The target is 5-hydroxyisourate hydrolase, a bacterial enzyme of uric acid breakdown. Its site for this antibody Fv combines a patch of strands with neighboring loops rich in charged residues.

Target sequence: MKKFFAFVLVLFFSAAISAQKKELYQLSSHILDITTGKPAPDVVIRLEQLSENNTWSLVSRKTTDANGRVGDFLPYGEIRHQGTYKLVFETAPYFKRQQRDSFYPWIEVVFAISDNQHYHVPITVSPFGYATYKGN

Starting antibody: VH: QVQLVQSGAEVKKPGASVKVSCKASGYSFTEDGYHWVRQAPGQGLEWMGRITVDVDSTKYAPRLQDRVTMTRDTSTSTVYMELSSLRSEDTAVYYCARTNNTGVLAYWGQGTTVTVSS VL: DVVMTQSPLSLPVTLGQPASISCKSSQSLLNEDGGTALHWFQQRPGQSPRRLIYNASNRASGVPDRFSGSGSGTDFTLKISRVEAEDVGVYYCMQLDKVPHTFGQGTRLEIK

The two are predicted to dock like this:
């Protein structure tokens, strides 16, 4: 009874924290390891923006949490974030820590931010394949 | 092509107000922020404030906040800066400037000369 | 207020030679995500300002590649690899990190 109640309370608290982050940050990501069916923690994700002269500039470098998430890219504030971006998922060290070889040295996902709405850019990954889509 | 066209030169007496307009064309008016920057004769640039049109939000330089008001008219794609209680040190060229999709202050108006003299 | 300090304030340069302008901020401009809201503008005689460099090191569209920006935190530099006659004017750095946003005093570049 107490363990079940504590587990439910943690899930509710985690959802409330995620909702508040959407008010503070414009971009989030999530990594699901489809071969384990679990999130991929401790994966470095770089956020880069395409410059006006078509070169990539580093915006931020963060690491996925225990739930495979980064929720704090692009803080809302004085400056708008419209533009062309890419997320670089540094997945090879993650697979290597699990004694698994991967075809990908890293994975890049290019996308555009065209308004002030929140964006979620998740990825599902295996050593030899990945998929992404625009989430919520 | 984005264009910012400002209203013409003004001559004012101390204690009066001035309202400068900045009309945007060639791109969507409502998705960007507009900044006002002034330059006294022979001097550098001073940021006065900005208005974010889509959310009707303003932020002013603290030393001007009691005298400056920035507004918008979406029907004419125009932003305005009004400076009240004018002093001789407010004599300057007043610029509007707009963000683009990769940065701020990418487009500048031609400037409006405001002269305050008795 | 964040004070932006440029040096030199007057920069006579021989045509074809390099030029370098320093900008120092009284507070770090490094934001939470590691970006930097430091921008460089050129004002030619009798004209409106023109954006040259944004976010410390990114060249704006239409700006010649002889212009470059570098630096982080509090210390920033604008370089012109080979000065041309059209480069005459006043150069300003600007921080867009903290309100009020502030400019440096300007550096007047002249051909000697």
């Amino acid at each position: 009874m107490k363990k079940f109640f504590a587990f439910v309370l943690v899930l509710f608290f985690s959802a409330a924290i995620s909702a508040q982050k959407k008010e503070l940050y414009q971009l989030s990501s999530h990594i699901l390891d489809i071969t384990t069916g679990k999130p991929a923690p401790d994966v470095v994700i770089r956020l880069e923006q395409l410059s006006e002269n078509n070169t990539w500039s580093l915006v931020s470098r963060k690491t996925t949490d225990a739930n495979g998430r980064v929720g704090d890219f692009l803080p809302y504030g004085e400056i708008r974030h419209q533009g062309t971006y890419k997320l670089v998922f540094e997945t090879a060290p993650y697979f290597k820590r699990q004694q698994r070889d991967s075809f990908y040295p890293w994975i890049e996902v290019v996308f555009a931010i065209s308004d002030n709405q929140h964006y979620h850019v998740p990825i599902t990954v295996s050593p030899f394949g990945y998929a992404t889509y625009k989430g919520n | 092509q984005v264009q910012l066209v400002q209203s013409g030169a003004e001559v004012k007496k101390p204690g009066a107000s001035v309202k400068v307009s900045c009309k945007a064309s060639g791109y969507s008016f409502t998705e960007d922020g507009y900044h006002w920057v002034r330059q006294a004769p022979g001097q550098g640039l001073e940021w006065m404030g900005r208005i974010t049109v889509d959310v009707d939000s303003t932020k002013y330089a603290p030393r001007l906040q009691d005298r400056v008001t920035m507004t918008r008219d979406t029907s004419t794609s125009t932003v305005y800066m009004e400076l009240s209680s004018l002093r001789s040190e407010d004599t300057a060229v007043y610029y509007c400037a707009r963000t683009n999709n990769t940065g701020v202050l990418a487009y500048w108006g031609q400037g409006t000369t405001v002269t305050v003299s008795s | 207020d964040v004070v932006m300090t440029q040096s030199p304030l007057s920069l006579p340069v021989t045509l074809g030679q390099p030029a370098s302008i320093s900008c120092k901020s009284s507070q770090s401009l490094l934001n939470e995500d590691g970006g930097t809201a430091l921008h460089w503008f050129q004002q030619r005689p009798g004209q409106s300002p023109r954006r040259l460099i944004y976010n410390a090191s990114n060249r704006a569209s239409g700006v010649p590649d002889r212009f470059s920006g570098s630096g982080s935190g509090t210390d920033f530099t604008l370089k012109i690899s080979r000065v041309e006659a059209e480069d005459v004017g006043v150069y300003y750095c600007m921080q867009l990190d903290k309100v009020p946003h502030t400019f440096g005093q300007g550096t007047r570049l002249e051909i000697k």

Every structure and binding effect we examine is computed, with none measured in the laboratory. Numbering is sequential along each chain. Antibody residues are marked heavy or light, and all others belong to the target.

At the start, three target charges have partners: Glu78 pairs with heavy Arg50, Arg80 with heavy Asp54, and Glu52 with light Arg51. We compare each candidate with the template, meaning the best design so far.

## Candidate 1: Across the heavy CDRs

With heavy H35F, D54R and N101S, predicted binding is reduced. No reliable pose emerges, so we can reason only from the old contacts. Heavy His35 has no steady partner and heavy Asn101 only grazes Gln82 and Gly83, but heavy Asp54 forms a salt bridge with Arg80. Setting arginine against arginine is a plausible cause, though it is not tested alone.

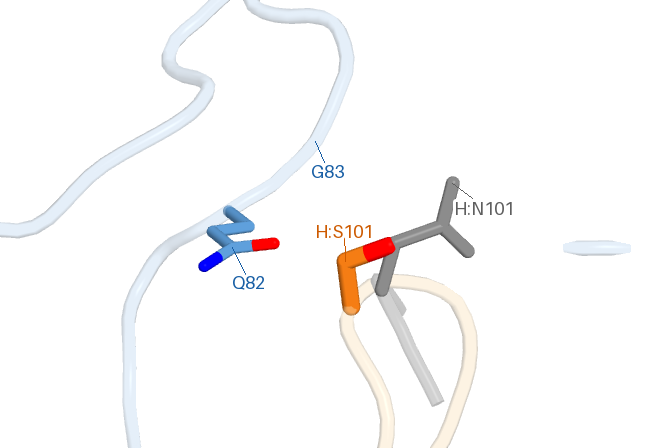
Heavy N101S near Gln82 and Gly83, with the old side chain gray, the new one orange and target residues blue. Only one of the repeated predictions is pictured each time, with dashes for its possible hydrogen bonds; the description keeps to bonds found in a majority of the models.

## Candidate 2: Light position 35

Light G35F improves predicted binding. This CDR-L1 glycine hardly reaches Val59, whereas phenylalanine rests against both Val59 and Gln49, probably covering strand surface that glycine leaves open. Nearby, light Asp33 trades its contact with Ser60 for a hydrogen bond to His81. This becomes the template.

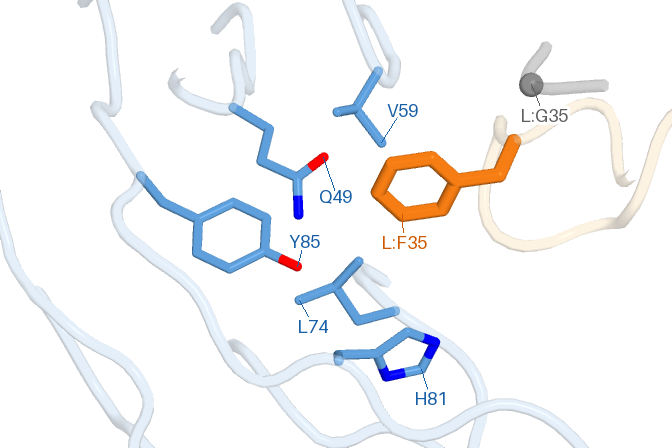
Light G35F among Gln49, Val59, Leu74, His81 and Tyr85.

## Candidate 3: CDR-H1 and CDR-H2

Next come heavy E31S, T52Y and V55E, and predicted affinity rises sharply. Heavy Thr52 and heavy Val55 only brush Arg80. In their place, heavy Tyr52 lies against it and hydrogen-bonds to the Glu78 backbone, while heavy Glu55 gives Arg80 another salt bridge. Heavy Ser31 keeps a hydrogen bond to Gln82, now through its own backbone.

Elsewhere, heavy Lys59 pairs with Glu78, and light Phe35 reaches His81 and Tyr85. A ring and an acid both suit arginine's flat, positive tip, which may explain the gain, but we cannot divide the credit. All three substitutions carry forward.

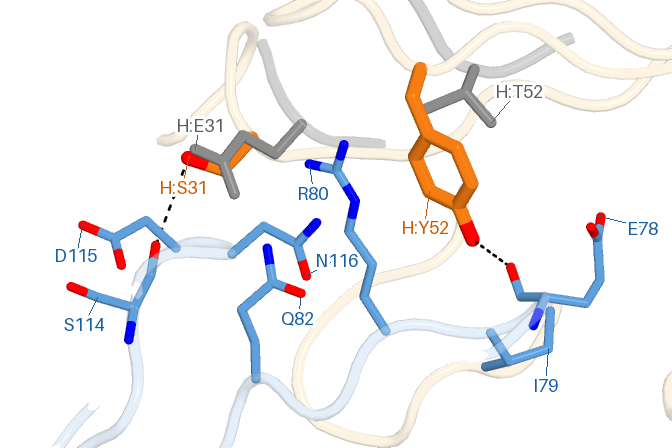
Heavy E31S and T52Y with Glu78, Arg80, Gln82 and neighboring target residues.

## Candidate 4: Heavy position 52

Heavy Y52E is expected to hurt. Glutamate still contacts Arg80 and even forms a salt bridge with it, but the bond to the Glu78 backbone disappears. Glu78 also loses heavy Lys59 and light His101. With two acids already serving Arg80, a third probably adds little and may repel Glu78. We keep tyrosine.

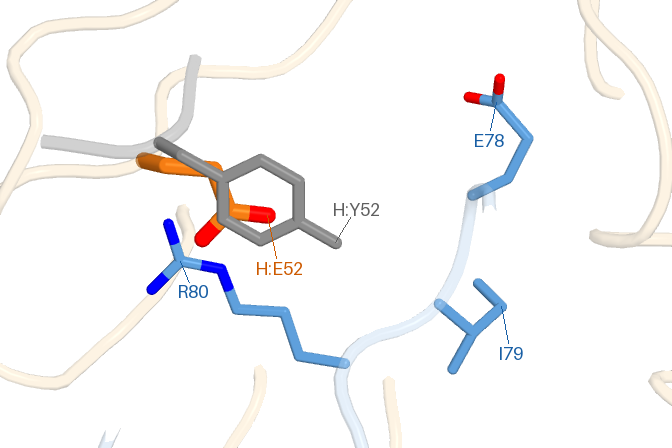
Heavy Y52E beside Glu78, Ile79 and Arg80.

## Candidate 5: Light position 96

Light L96I, in CDR-L3, leaves predicted binding essentially unchanged. Either isomer offers Ile79 a hydrophobic partner. The contact between light Phe35 and Tyr85 drops away, as does the hydrogen bond from light Asn58 to Ser57, at no evident cost. Leucine stays.

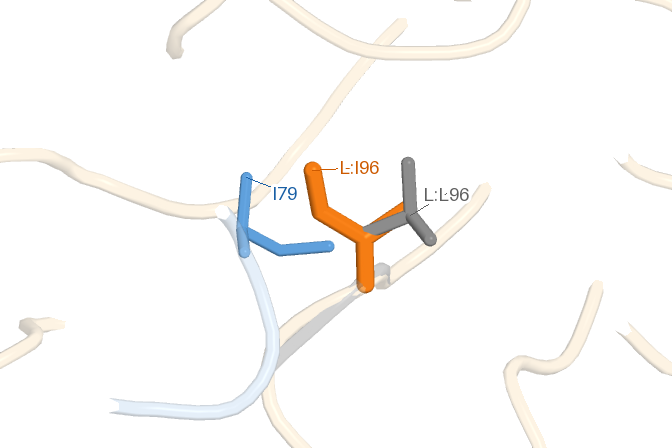
Light L96I next to Ile79.

## Candidate 6: CDR-H2 and both CDR3 loops

Combining heavy Y52F, heavy T102P and light H101Y lowers predicted affinity. Heavy Phe52 still leans on Arg80 but has no hydroxyl for the Glu78 backbone. Heavy Pro102 keeps Glu52 and adds Gln49, and light Tyr101 engages Glu78 as histidine does. Light Phe35 loses Tyr85, and light Val99 loses Glu78. The missing hydrogen bond is a reasonable suspect, since candidate 4 lacks it too. The template stands.

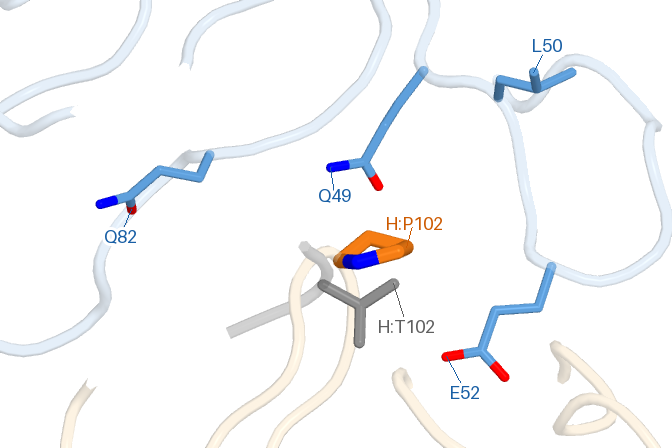
Heavy T102P with Gln49, Leu50, Glu52 and Gln82.

## Candidate 7: Both CDR1 loops and CDR-L3

With heavy S31G, light D33P and light L96I, predicted affinity falls. Heavy Gly31 gives up the backbone bond to Gln82. Light Pro33 loses aspartate's contact with Pro75 and its hydrogen bond to His81, and merely skims Leu58 and Val59. Light Ile96 still meets Ile79 and is neutral alone, so the other two substitutions are likelier causes. None is kept.

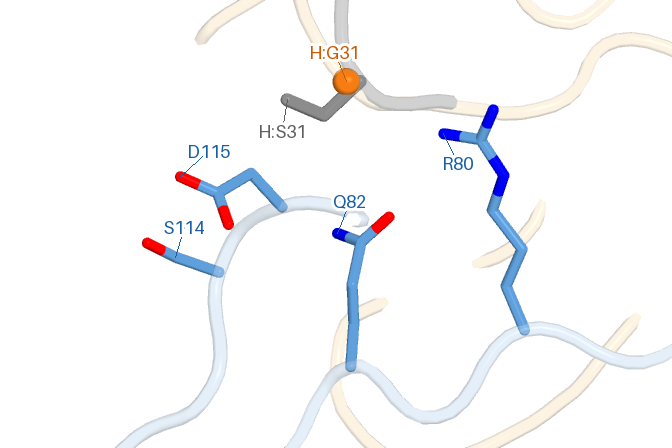
Heavy S31G near Arg80, Gln82, Ser114 and Asp115.

## Candidate 8: Light position 37

Light A37Y is expected to help. Alanine at this CDR-L1 position makes no lasting contact, but tyrosine reaches Ile79, and light Asp33 also settles against His81. The larger side chain probably helps bury Ile79, a hydrophobic residue between two charges. Light Tyr37 joins the template.

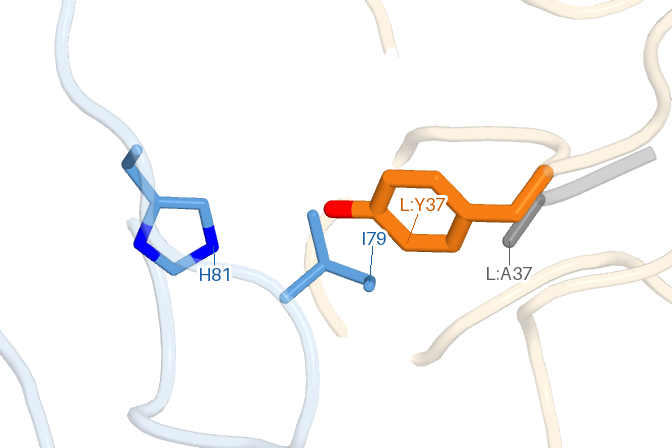
Light A37Y with Ile79 and His81.

## Candidate 9: CDR-L1 and CDR-L3

Light D33L, Y37V and L96H together greatly reduce predicted binding. Light Leu33 touches Val59, Leu74, Pro75 and His81, but cannot supply aspartate's hydrogen bond. Light Val37 and light His96 both still meet Ile79, though a smaller side chain and a more polar one may cover it poorly. Meanwhile, light Phe35 loses Gln49, His81 and Tyr85, suggesting a wider disturbance of the loop. We retain the template.

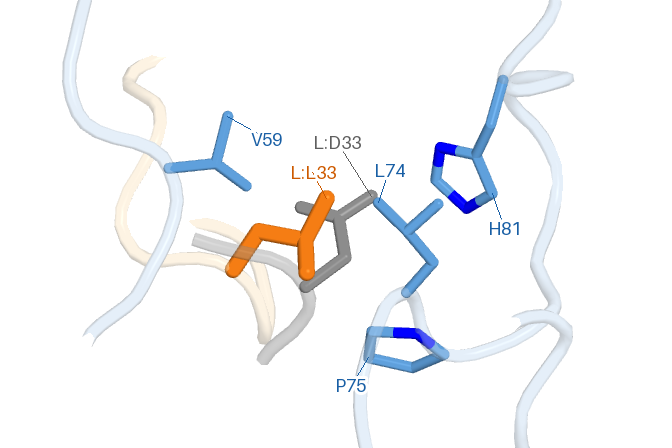
Light D33L among Val59, Leu74, Pro75 and His81.

## Candidate 10: Light position 61

After light S61K in CDR-L2, predicted affinity holds about level. Serine's packing against Glu52 goes, but the hydrogen bond to that residue survives. It comes from the antibody backbone, which probably explains the tolerance. Serine remains.

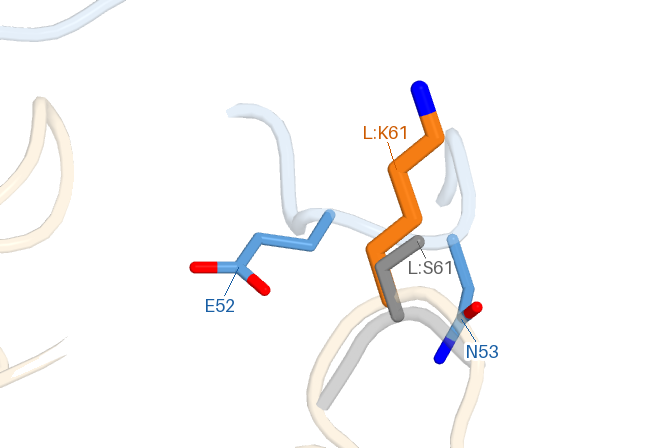
Light S61K beside Glu52 and Asn53.

## Candidate 11: Heavy position 55

Heavy E55D makes little difference to predicted binding. Both acids form the salt bridge with Arg80, so charge seems to matter more here than length. The template keeps glutamate.

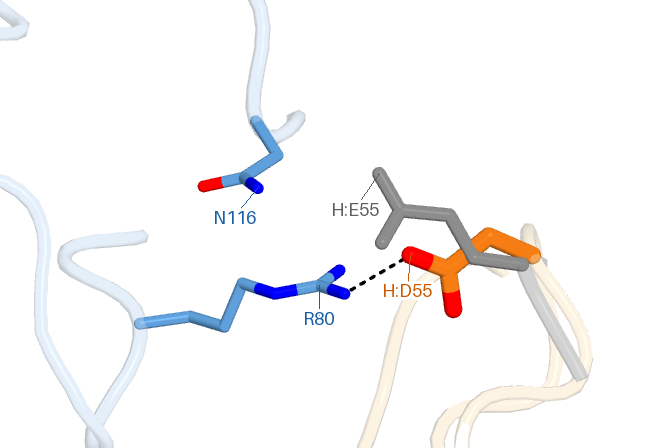
Heavy E55D with Arg80 and Asn116.

## Candidate 12: CDR-H2 and CDR-L1

With heavy R50H, heavy E55Y and light G34I, predicted affinity falls steeply. Two salt bridges vanish, as heavy His50 scarcely reaches Glu78 and heavy Tyr55 only grazes Arg80. Heavy Tyr52 shifts its hydrogen bond from the backbone of Glu78 to that of Arg80. Light Ile34 gains Leu74, Pro75 and His81, while light Asp33 loses its hold on His81. The new packing apparently cannot repay the lost polar contacts, and we keep none of these substitutions.

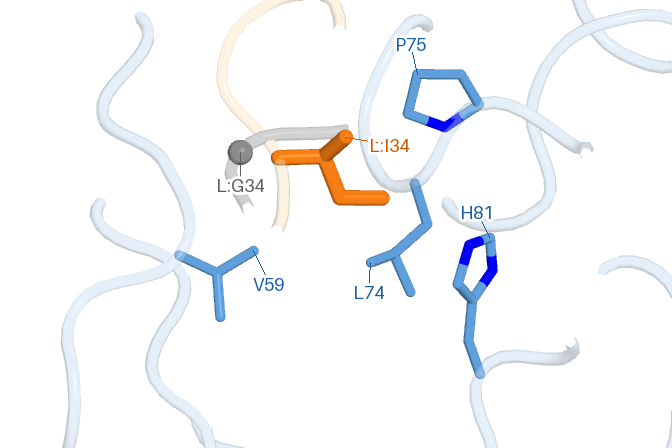
Light G34I among Val59, Leu74, Pro75 and His81.

## Candidate 13: The ring at light position 35

Light F35W is expected to hurt badly. Tryptophan keeps all of phenylalanine's partners and adds Leu74, while light Asp33 loses its packing against His81 and light Asn58 its bond to Ser57. These contacts do not explain so large a drop, although the bigger ring may strain the fit. Phenylalanine stays.

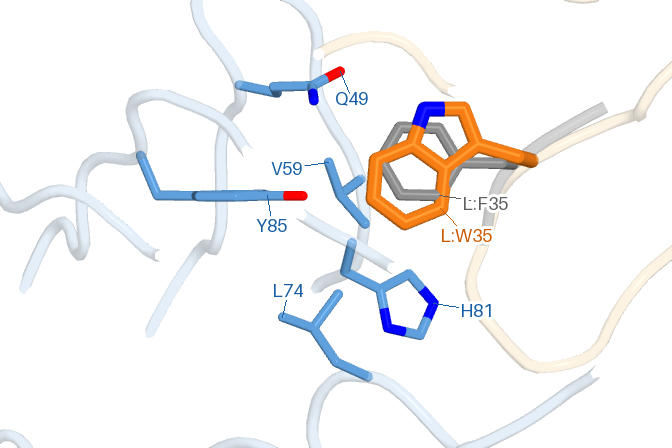
Light F35W with Gln49, Val59, Leu74, His81 and Tyr85.

## Candidate 14: Heavy position 31

For heavy S31N, predicted binding is about the same. In the current template, serine's backbone hydrogen-bonds to Arg80, whereas asparagine makes only glancing contact. That bond appears dispensable, and the template is unchanged.

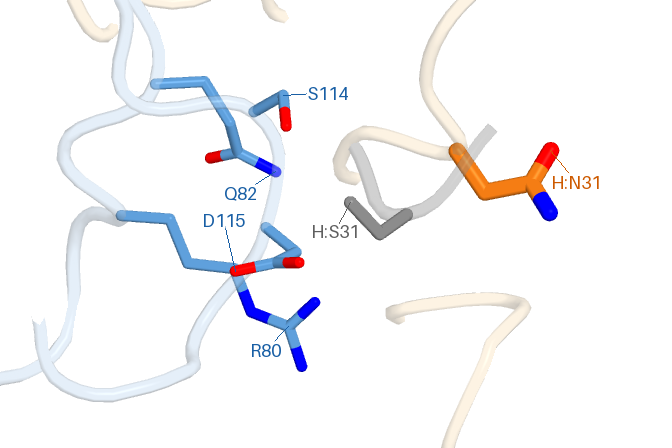
Heavy S31N near Arg80, Gln82, Ser114 and Asp115.

## Candidate 15: Light position 34

Light G34A reduces predicted binding. Glycine only brushes Val59, and alanine gains a contact with Pro75. Its neighbor, light Asp33, however, leaves Pro75 and His81 for Ser60 and Lys62, losing its hydrogen bond. Isoleucine here also accompanies that loss in candidate 12, so glycine may allow a loop shape that even a methyl group disturbs. We keep glycine.

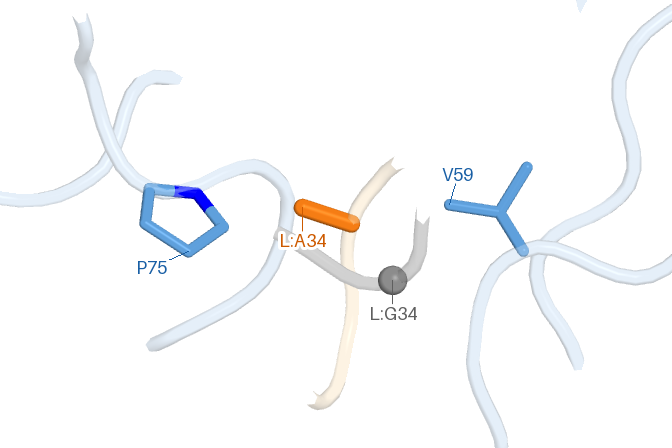
Light G34A beside Val59 and Pro75.

## What the predictions favor

Candidate 8 ranks best overall, with predicted binding far better than the start. It carries heavy E31S, T52Y and V55E, with light G35F and A37Y.

Final antibody: VH: QVQLVQSGAEVKKPGASVKVSCKASGYSFTSDGYHWVRQAPGQGLEWMGRIYVDEDSTKYAPRLQDRVTMTRDTSTSTVYMELSSLRSEDTAVYYCARTNNTGVLAYWGQGTTVTVSS VL: DVVMTQSPLSLPVTLGQPASISCKSSQSLLNEDGFTYLHWFQQRPGQSPRRLIYNASNRASGVPDRFSGSGSGTDFTLKISRVEAEDVGVYYCMQLDKVPHTFGQGTRLEIK

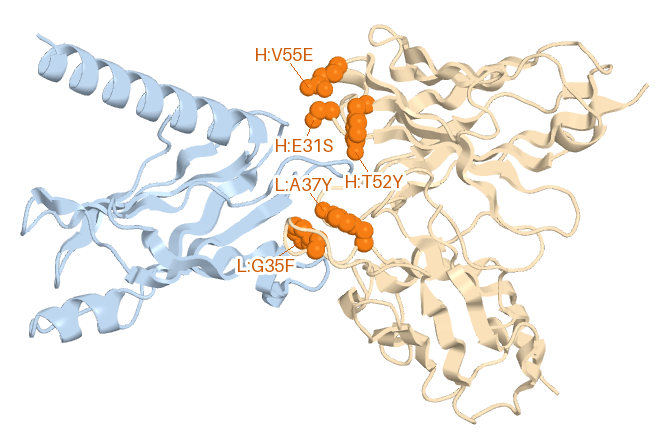
The final complex, with the target pale blue, the antibody pale orange and side chains that differ from the start as orange spheres.

The predictions favor a binder that matches the target's Glu78, Ile79 and Arg80 residue by residue. Glu78 takes positive partners, heavy Arg50 and heavy Lys59. Ile79 takes hydrophobic cover from light Tyr37, heavy Val104, and leucine or isoleucine at light 96. Arg80 takes heavy Asp54, either acid at heavy 55, and the ring of heavy Tyr52, which also bonds to the Glu78 backbone.

On the strands, phenylalanine is preferred at light 35, alongside glycine at light 34 and an aspartate at light 33 that bonds to His81. Glu52 is held by light Arg51 and surrounding hydrogen bonds. Heavy 31 and light 61 tolerate the polar replacements tried alone.

The predictions argue against an acid at heavy 52, a side chain at light 34 and tryptophan at light 35. Less directly, they also argue against removing the CDR-H2 salt bridges. Added contact is expected to help most where it leaves the neighboring polar interactions intact.